# Substitutions in a minibinder against a bacterial FMN-binding protein

The target is a bacterial FMN-binding protein, possibly a single domain of a longer chain.

Target sequence: MATPTSDYRDGDYAATGWYGGLPSSIDVELTLDDGVVSEVTVTPNATDPTSLDLQRRFAAAVPGVVVGRPIDGLEVGKLAGSSGTPQGFNDALEQIRREAAGLPATSANTAG

The site combines a helical patch around Thr50, Ser51 and Leu54 with Tyr19 on a strand, the neighbouring Gly20–Leu22 loop, and loop residues Asp48 and Lys78. It also includes Gly81 through Thr85, a run of small residues leading into a helix.

The binder has 64 residues and meets this site mainly through its first helix and the loop that follows.

Starting design: NNKEFSEKEIRELYEKFYYATGELDKEDYLSFIDSYIEKYSGDKKNLELLKKIKKESLIYFESN

Here is the predicted structure of the unmutated complex.
């Protein structure tokens, strides 16, 4: 495609989002169509019952909050009783925005 | 039933509230554990255990 209508390339993206001091993580799969989230799937990574339950509740709730919205500037706050899991989701969104915009993935600033 | 928490249940409660610190902010954490304290307040040993877990978890919030 020669001329996308947004800064974000259409397609399917995946990222692991990290949060908390344990730490915790979730896997996020997301489809972009003209910079808009057309589909999202969150897969829980937790193995303990407490984290897993909250990650599952978040996974069930988040499509209703983000599908149909531009990914640019998108953030999710407390949702489905979790304050931690949304932070991981936002971490994954930032990774996906960078990849979709053609920017290099980098953690060099934080490591070095 | 109204019996004392088993050793397995005690371990599960400690794990539950430890991992909750990774998901809940302090305010929501307090609401969560206080609902458990209220639910099990009819058994003195269970109540005492939950209060101990709460106290230990709050220290963790201050330390982390």

All structures and effects described here come from computation, with designs compared by interface scores, and none comes from experiment. Each step makes one substitution in the current lead, the best design up to that point.

## Step 1: Glu23→Arg

Binder Glu23, in the first helix, hydrogen-bonds to target Tyr19, Ser82 and Thr85 and rests against Tyr19 and Leu54. Its backbone also bonds to that of target Ser83 and Gly84. With arginine here, the design ranks far lower than the start and has no reliable docked structure. A cluster of hydroxyl and backbone donors suits a carboxylate, and probably cannot accommodate a longer, positive side chain that is itself a donor.

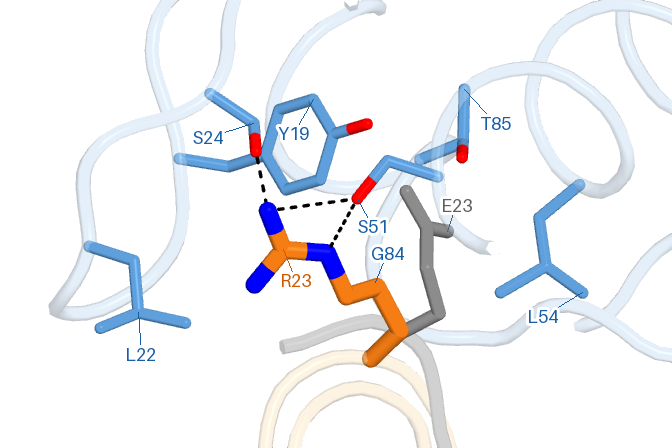
Glu23→Arg among target Tyr19, Ser51, Leu54, Gly84 and Thr85, with the old side chain in gray, the new one in orange and target residues in blue. In every panel, a dashed line is a polar contact in that particular model; the text follows the consensus of the predictions, so the two can differ.

## Step 2: Tyr18→Lys

Binder Tyr18, also in the first helix, lies against target Leu22. The lysine variant is superior by the score and becomes the current lead. Lys18 still touches Leu22, so the contacts do not explain the gain, though they suggest that an aromatic ring is unnecessary here.

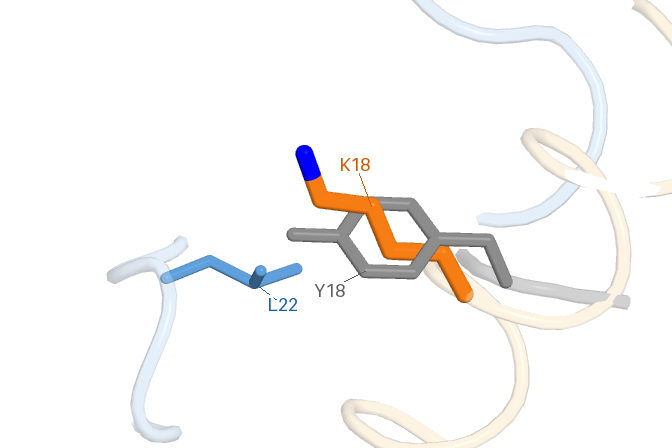
Tyr18→Lys beside target Leu22.

## Step 3: Glu23→Met

Methionine replaces binder Glu23, which in the current lead keeps its hydrogen bonds and also touches target Ser51. The design is much less likely to bind, by the model, and no dependable complex emerges. Methionine is close to glutamate in size but cannot reproduce its side-chain hydrogen bonds. Together with the arginine result, this suggests that the pocket needs the carboxylate's chemistry as well as a side chain that fits.

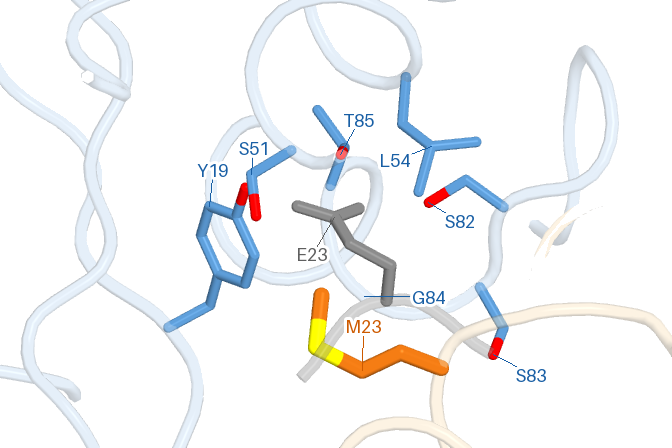
Glu23→Met with target Tyr19, Ser51, Leu54 and Ser82 through Thr85.

## Step 4: Ala20→Gly

Binder Ala20 sits in the first helix and only grazes target Thr50. Removing its methyl group is predicted to be strongly deleterious, and the binder's placement becomes uncertain. So light a contact hardly accounts for the loss. Glycine's flexibility may instead loosen the helix that presents Glu23.

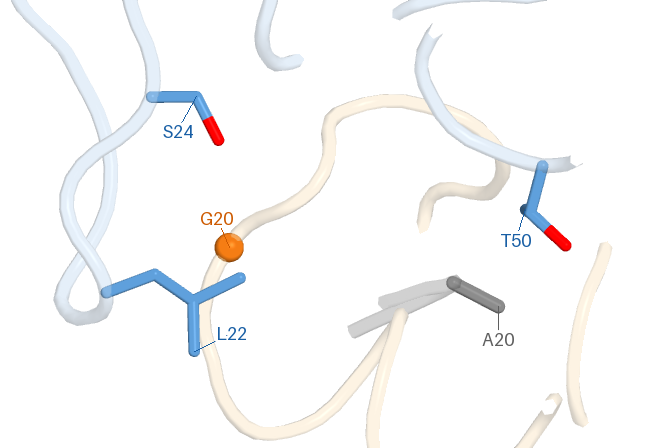
Ala20→Gly overlaid on the earlier design's pose, near target Leu22, Ser24 and Thr50.

## Step 5: Asp25→Pro

In the loop after the first helix, binder Asp25 forms a salt bridge with target Lys78. The proline variant ranks far lower, and the model cannot dock it with confidence. Proline both removes the negative charge and restricts the loop's backbone, and either could be responsible.

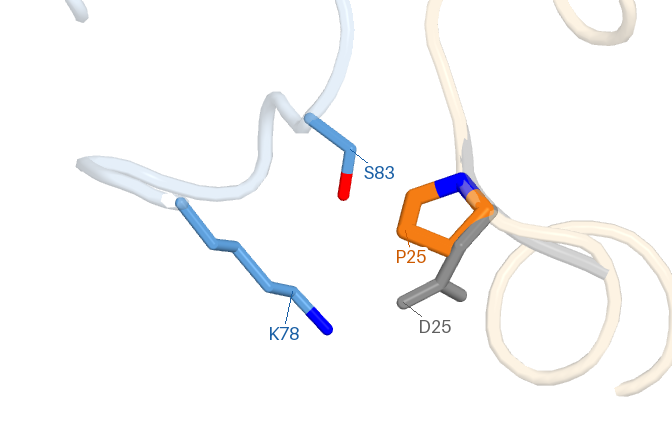
Asp25→Pro superimposed on the earlier design's pose, with target Lys78 and Ser83.

## Step 6: Lys16→Ile

Binder Lys16, in the first helix, makes a backbone hydrogen bond to target Thr50 in the starting design but only brushes it in the current lead. Isoleucine is far inferior by the score. It brushes Thr50 in the same way, leaving the drop unexplained by contacts. The lost charge or the branched side chain might affect the binder's own helix.

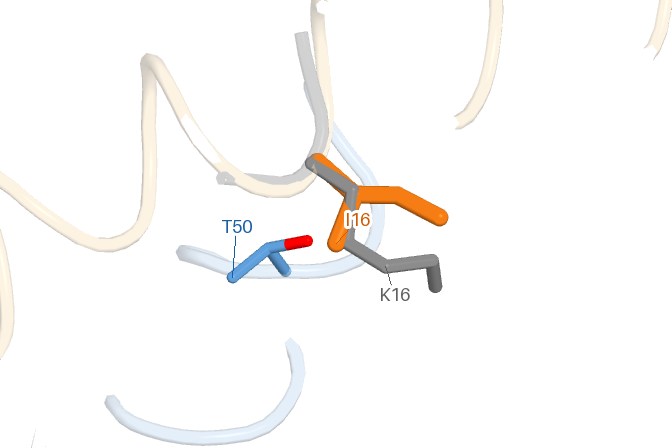
Lys16→Ile next to target Thr50.

## Step 7: Tyr19→Val

The ring of binder Tyr19 extends from the first helix to lie against target Leu22 and Asp48. Valine makes the design much less likely to bind, by the model, which finds no convincing arrangement for the pair. A short, branched side chain probably cannot span the surface that the ring covers.

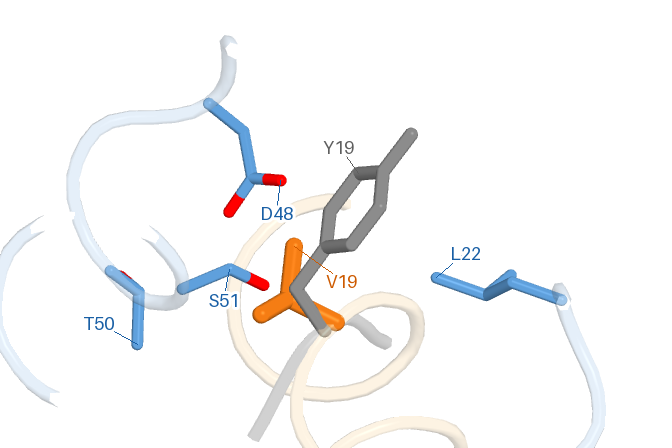
Tyr19→Val with target Leu22, Asp48, Thr50 and Ser51.

## Step 8: Gly22→Gln

Binder Gly22, near the end of the first helix, makes only glancing contact with target Tyr19 and Gly84. Glutamine is predicted to be beneficial, and this variant takes over as the current lead, with Lys18 retained.

Gln22 hydrogen-bonds to the backbone of target Gly21 and rests on target Leu22, while binder Lys18 gives up its own contact with that leucine. The gain plausibly comes from pairing an amide with the target loop's accessible backbone. Glutamine also favors a helix more than glycine does.

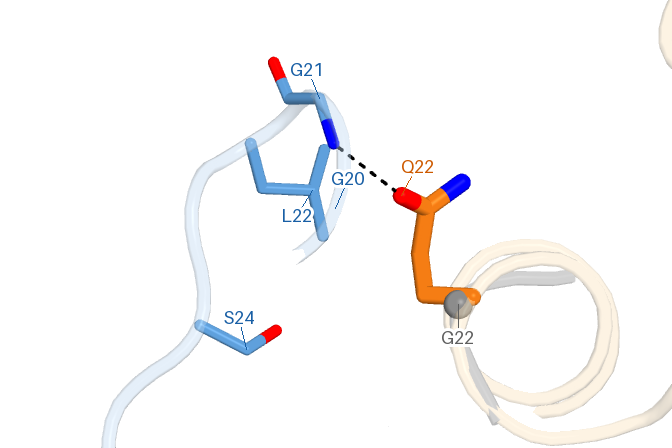
Gly22→Gln beside target Gly20, Gly21, Leu22 and Ser24.

## Step 9: Tyr19→Gln

Binder Tyr19, which now contacts target Thr50 as well as Leu22 and Asp48, is exchanged for glutamine. The result ranks far below the current lead. Gln19 keeps the Asp48 and Thr50 contacts and adds a hydrogen bond to target Ser51, but it loses Leu22. As with valine, the likely problem is the missing broad ring, for which a new hydrogen bond does not compensate.

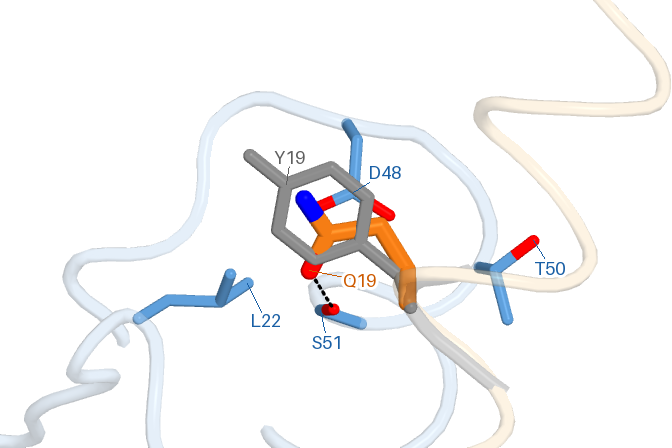
Tyr19→Gln with target Leu22, Asp48, Thr50 and Ser51.

## Step 10: Asp43→Asn

Binder Asp43 lies in a loop and has no consistent contact with the target. The change to asparagine is predicted to be neutral, so the current lead stays. Asn43 does not engage the target either, and the charge at this distant position appears to matter little.

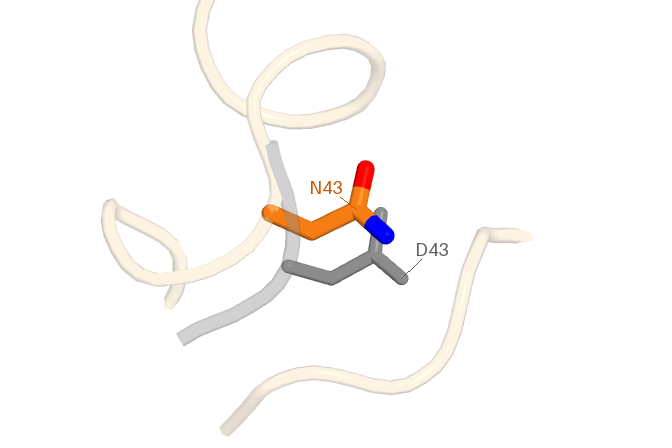
Asp43→Asn, with no target residue close enough to be drawn.

## Step 11: Leu24→Met

Binder Leu24, in the loop just after Glu23, lightly touches target Leu54 and Gly81. Methionine is inferior by the score, even though it packs more fully against Leu54. The contacts alone do not explain this. Leucine's branched shape may hold the loop in place better than a flexible, unbranched chain.

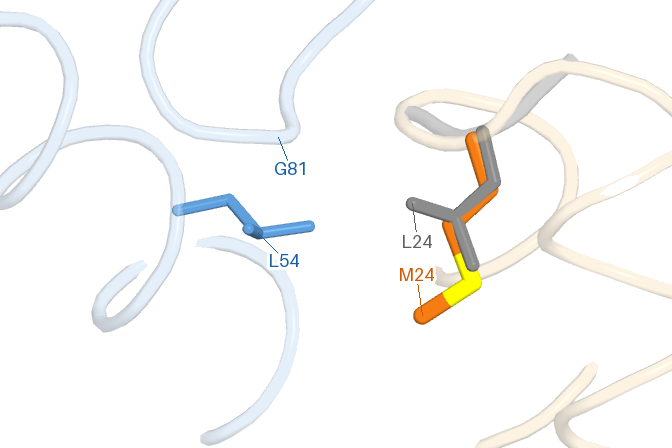
Leu24→Met near target Leu54 and Gly81.

## Step 12: Phe32→Leu

Binder Phe32 belongs to the second helix and makes no lasting contact with the target. With leucine, the design is more likely to bind, by the model, and becomes the current lead alongside Lys18 and Gln22. Leu32 has no stable target contact either, so the effect is presumably indirect, perhaps through how the binder's helices fit together.

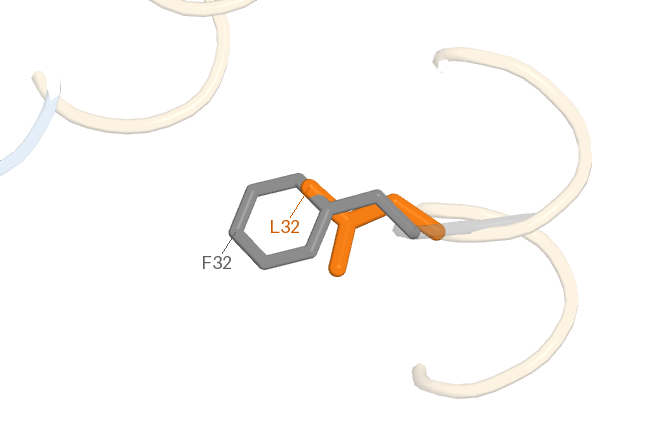
Phe32→Leu, with no target residue within drawing range.

## Step 13: Tyr60→Trp

In the third helix, binder Tyr60 has no persistent partner on the target. The tryptophan variant ranks about level with the current lead and is not carried forward. Its larger ring reaches target Gly21, but this peripheral contact seems to add little.

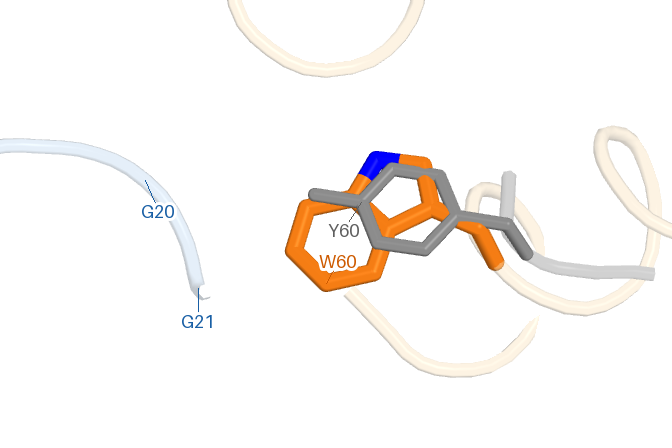
Tyr60→Trp near target Gly20 and Gly21.

## Step 14: Ala20→Leu

Binder Ala20, with its faint contact to target Thr50, is replaced by leucine. The design ranks lower, although Leu20 sits more firmly against Thr50. The extra bulk may shift the first helix from its preferred position. Given the larger loss with glycine, alanine seems to offer a useful balance of helix stability and small size.

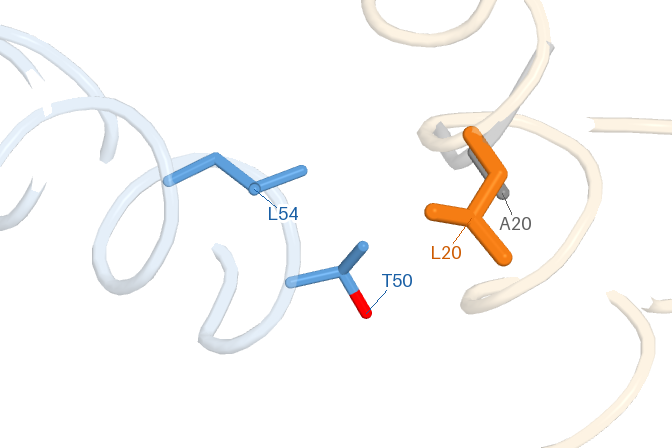
Ala20→Leu with target Thr50 and Leu54.

## Step 15: Glu56→Lys

Binder Glu56, in the third helix, forms no regular contact with the target. Reversing its charge leaves the design essentially equivalent by the score, and the current lead is unchanged. Lys56 also finds no target partner, which probably explains the tolerance.

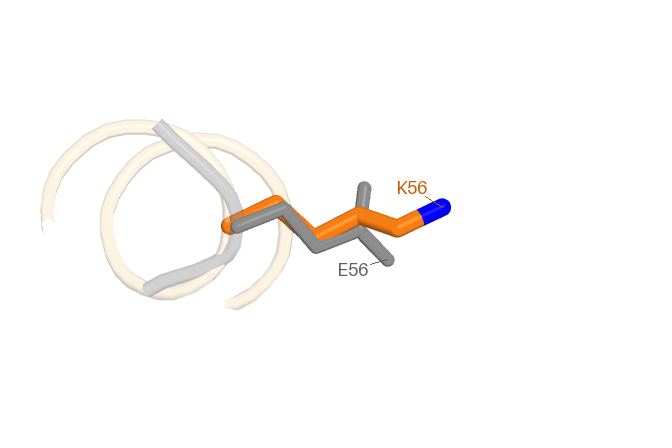
Glu56→Lys, with no target residue near enough to show.

## Step 16: Asn1→Ser

Asn1 is the binder's N-terminal residue and has no sustained contact with the target. Serine is predicted to be neutral and is not retained. It likewise stays out of the interface, as expected for an exchange of small polar residues at a free end.

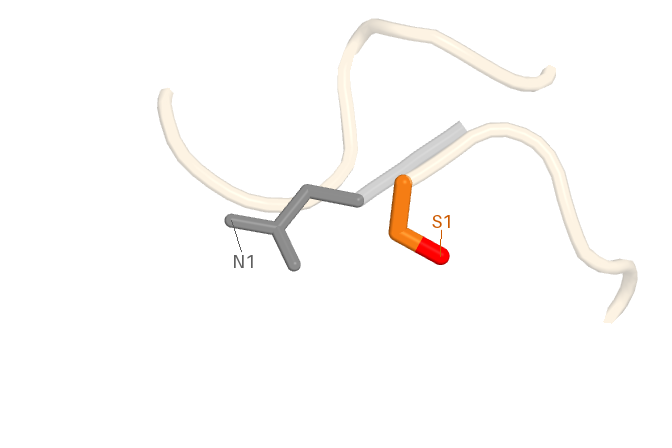
Asn1→Ser, shown without target residues because none is close.

## Step 17: Leu24→Lys

Lysine replaces binder Leu24, which at this point skims target Leu54, Gly81 and Ser83. The substitution is predicted to be strongly deleterious and leaves no trustworthy model of the complex. Like methionine, lysine lacks leucine's branched shape. It also brings a positive charge close to target Leu54 and Lys78, which may explain the larger loss.

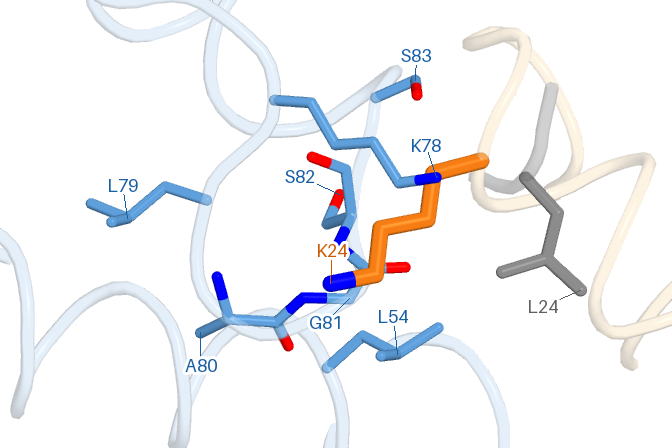
Leu24→Lys laid over the earlier design's pose, with target Leu54 and Lys78 through Ser83.

## The resulting design

The best design overall is the one from step 12, carrying Tyr18→Lys, Gly22→Gln and Phe32→Leu. It ranks far higher than the start, and its interface is predicted with confidence.

Final sequence: NNKEFSEKEIRELYEKFKYATQELDKEDYLSLIDSYIEKYSGDKKNLELLKKIKKESLIYFESN

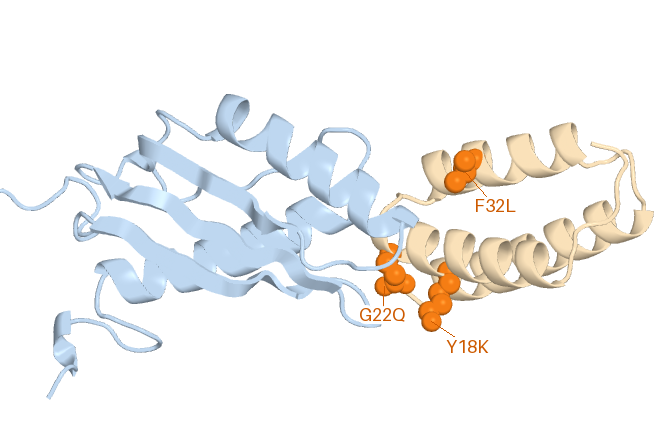
The whole final complex, with the target in pale blue, the binder in pale orange and the side chains that differ from the start as orange spheres.

## What this target wants from a binder

The predictions favor an interface built around binder Glu23, whose acidic side chain meets target Tyr19, Ser82 and Thr85 while its backbone pairs with Ser83 and Gly84. Beside it, they favor a broad ring at binder position 19, covering target Leu22, Asp48 and Thr50, and glutamine at position 22, reaching the backbone of target Gly21. Binder Asp25 and Asp28 complete the modelled interface with salt bridges to target Lys78. This suggests keeping both acidic, although Asp28 is never varied and Asp25 is compared only with proline.

Among the supporting binder positions, the predictions prefer lysine at 16 and 18, alanine at 20, and leucine at 24 and 32, for reasons the contacts leave largely open. The changes tried at 1, 43, 56 and 60 make little difference.

The model argues against losing the carboxylate at 23 or the ring at 19, and against isoleucine at 16, glycine at 20, proline at 25 or a positive charge at 24. Added contact is not enough on its own: Leu20 and Met24 each pack more closely against the target, yet both are predicted to make binding less likely.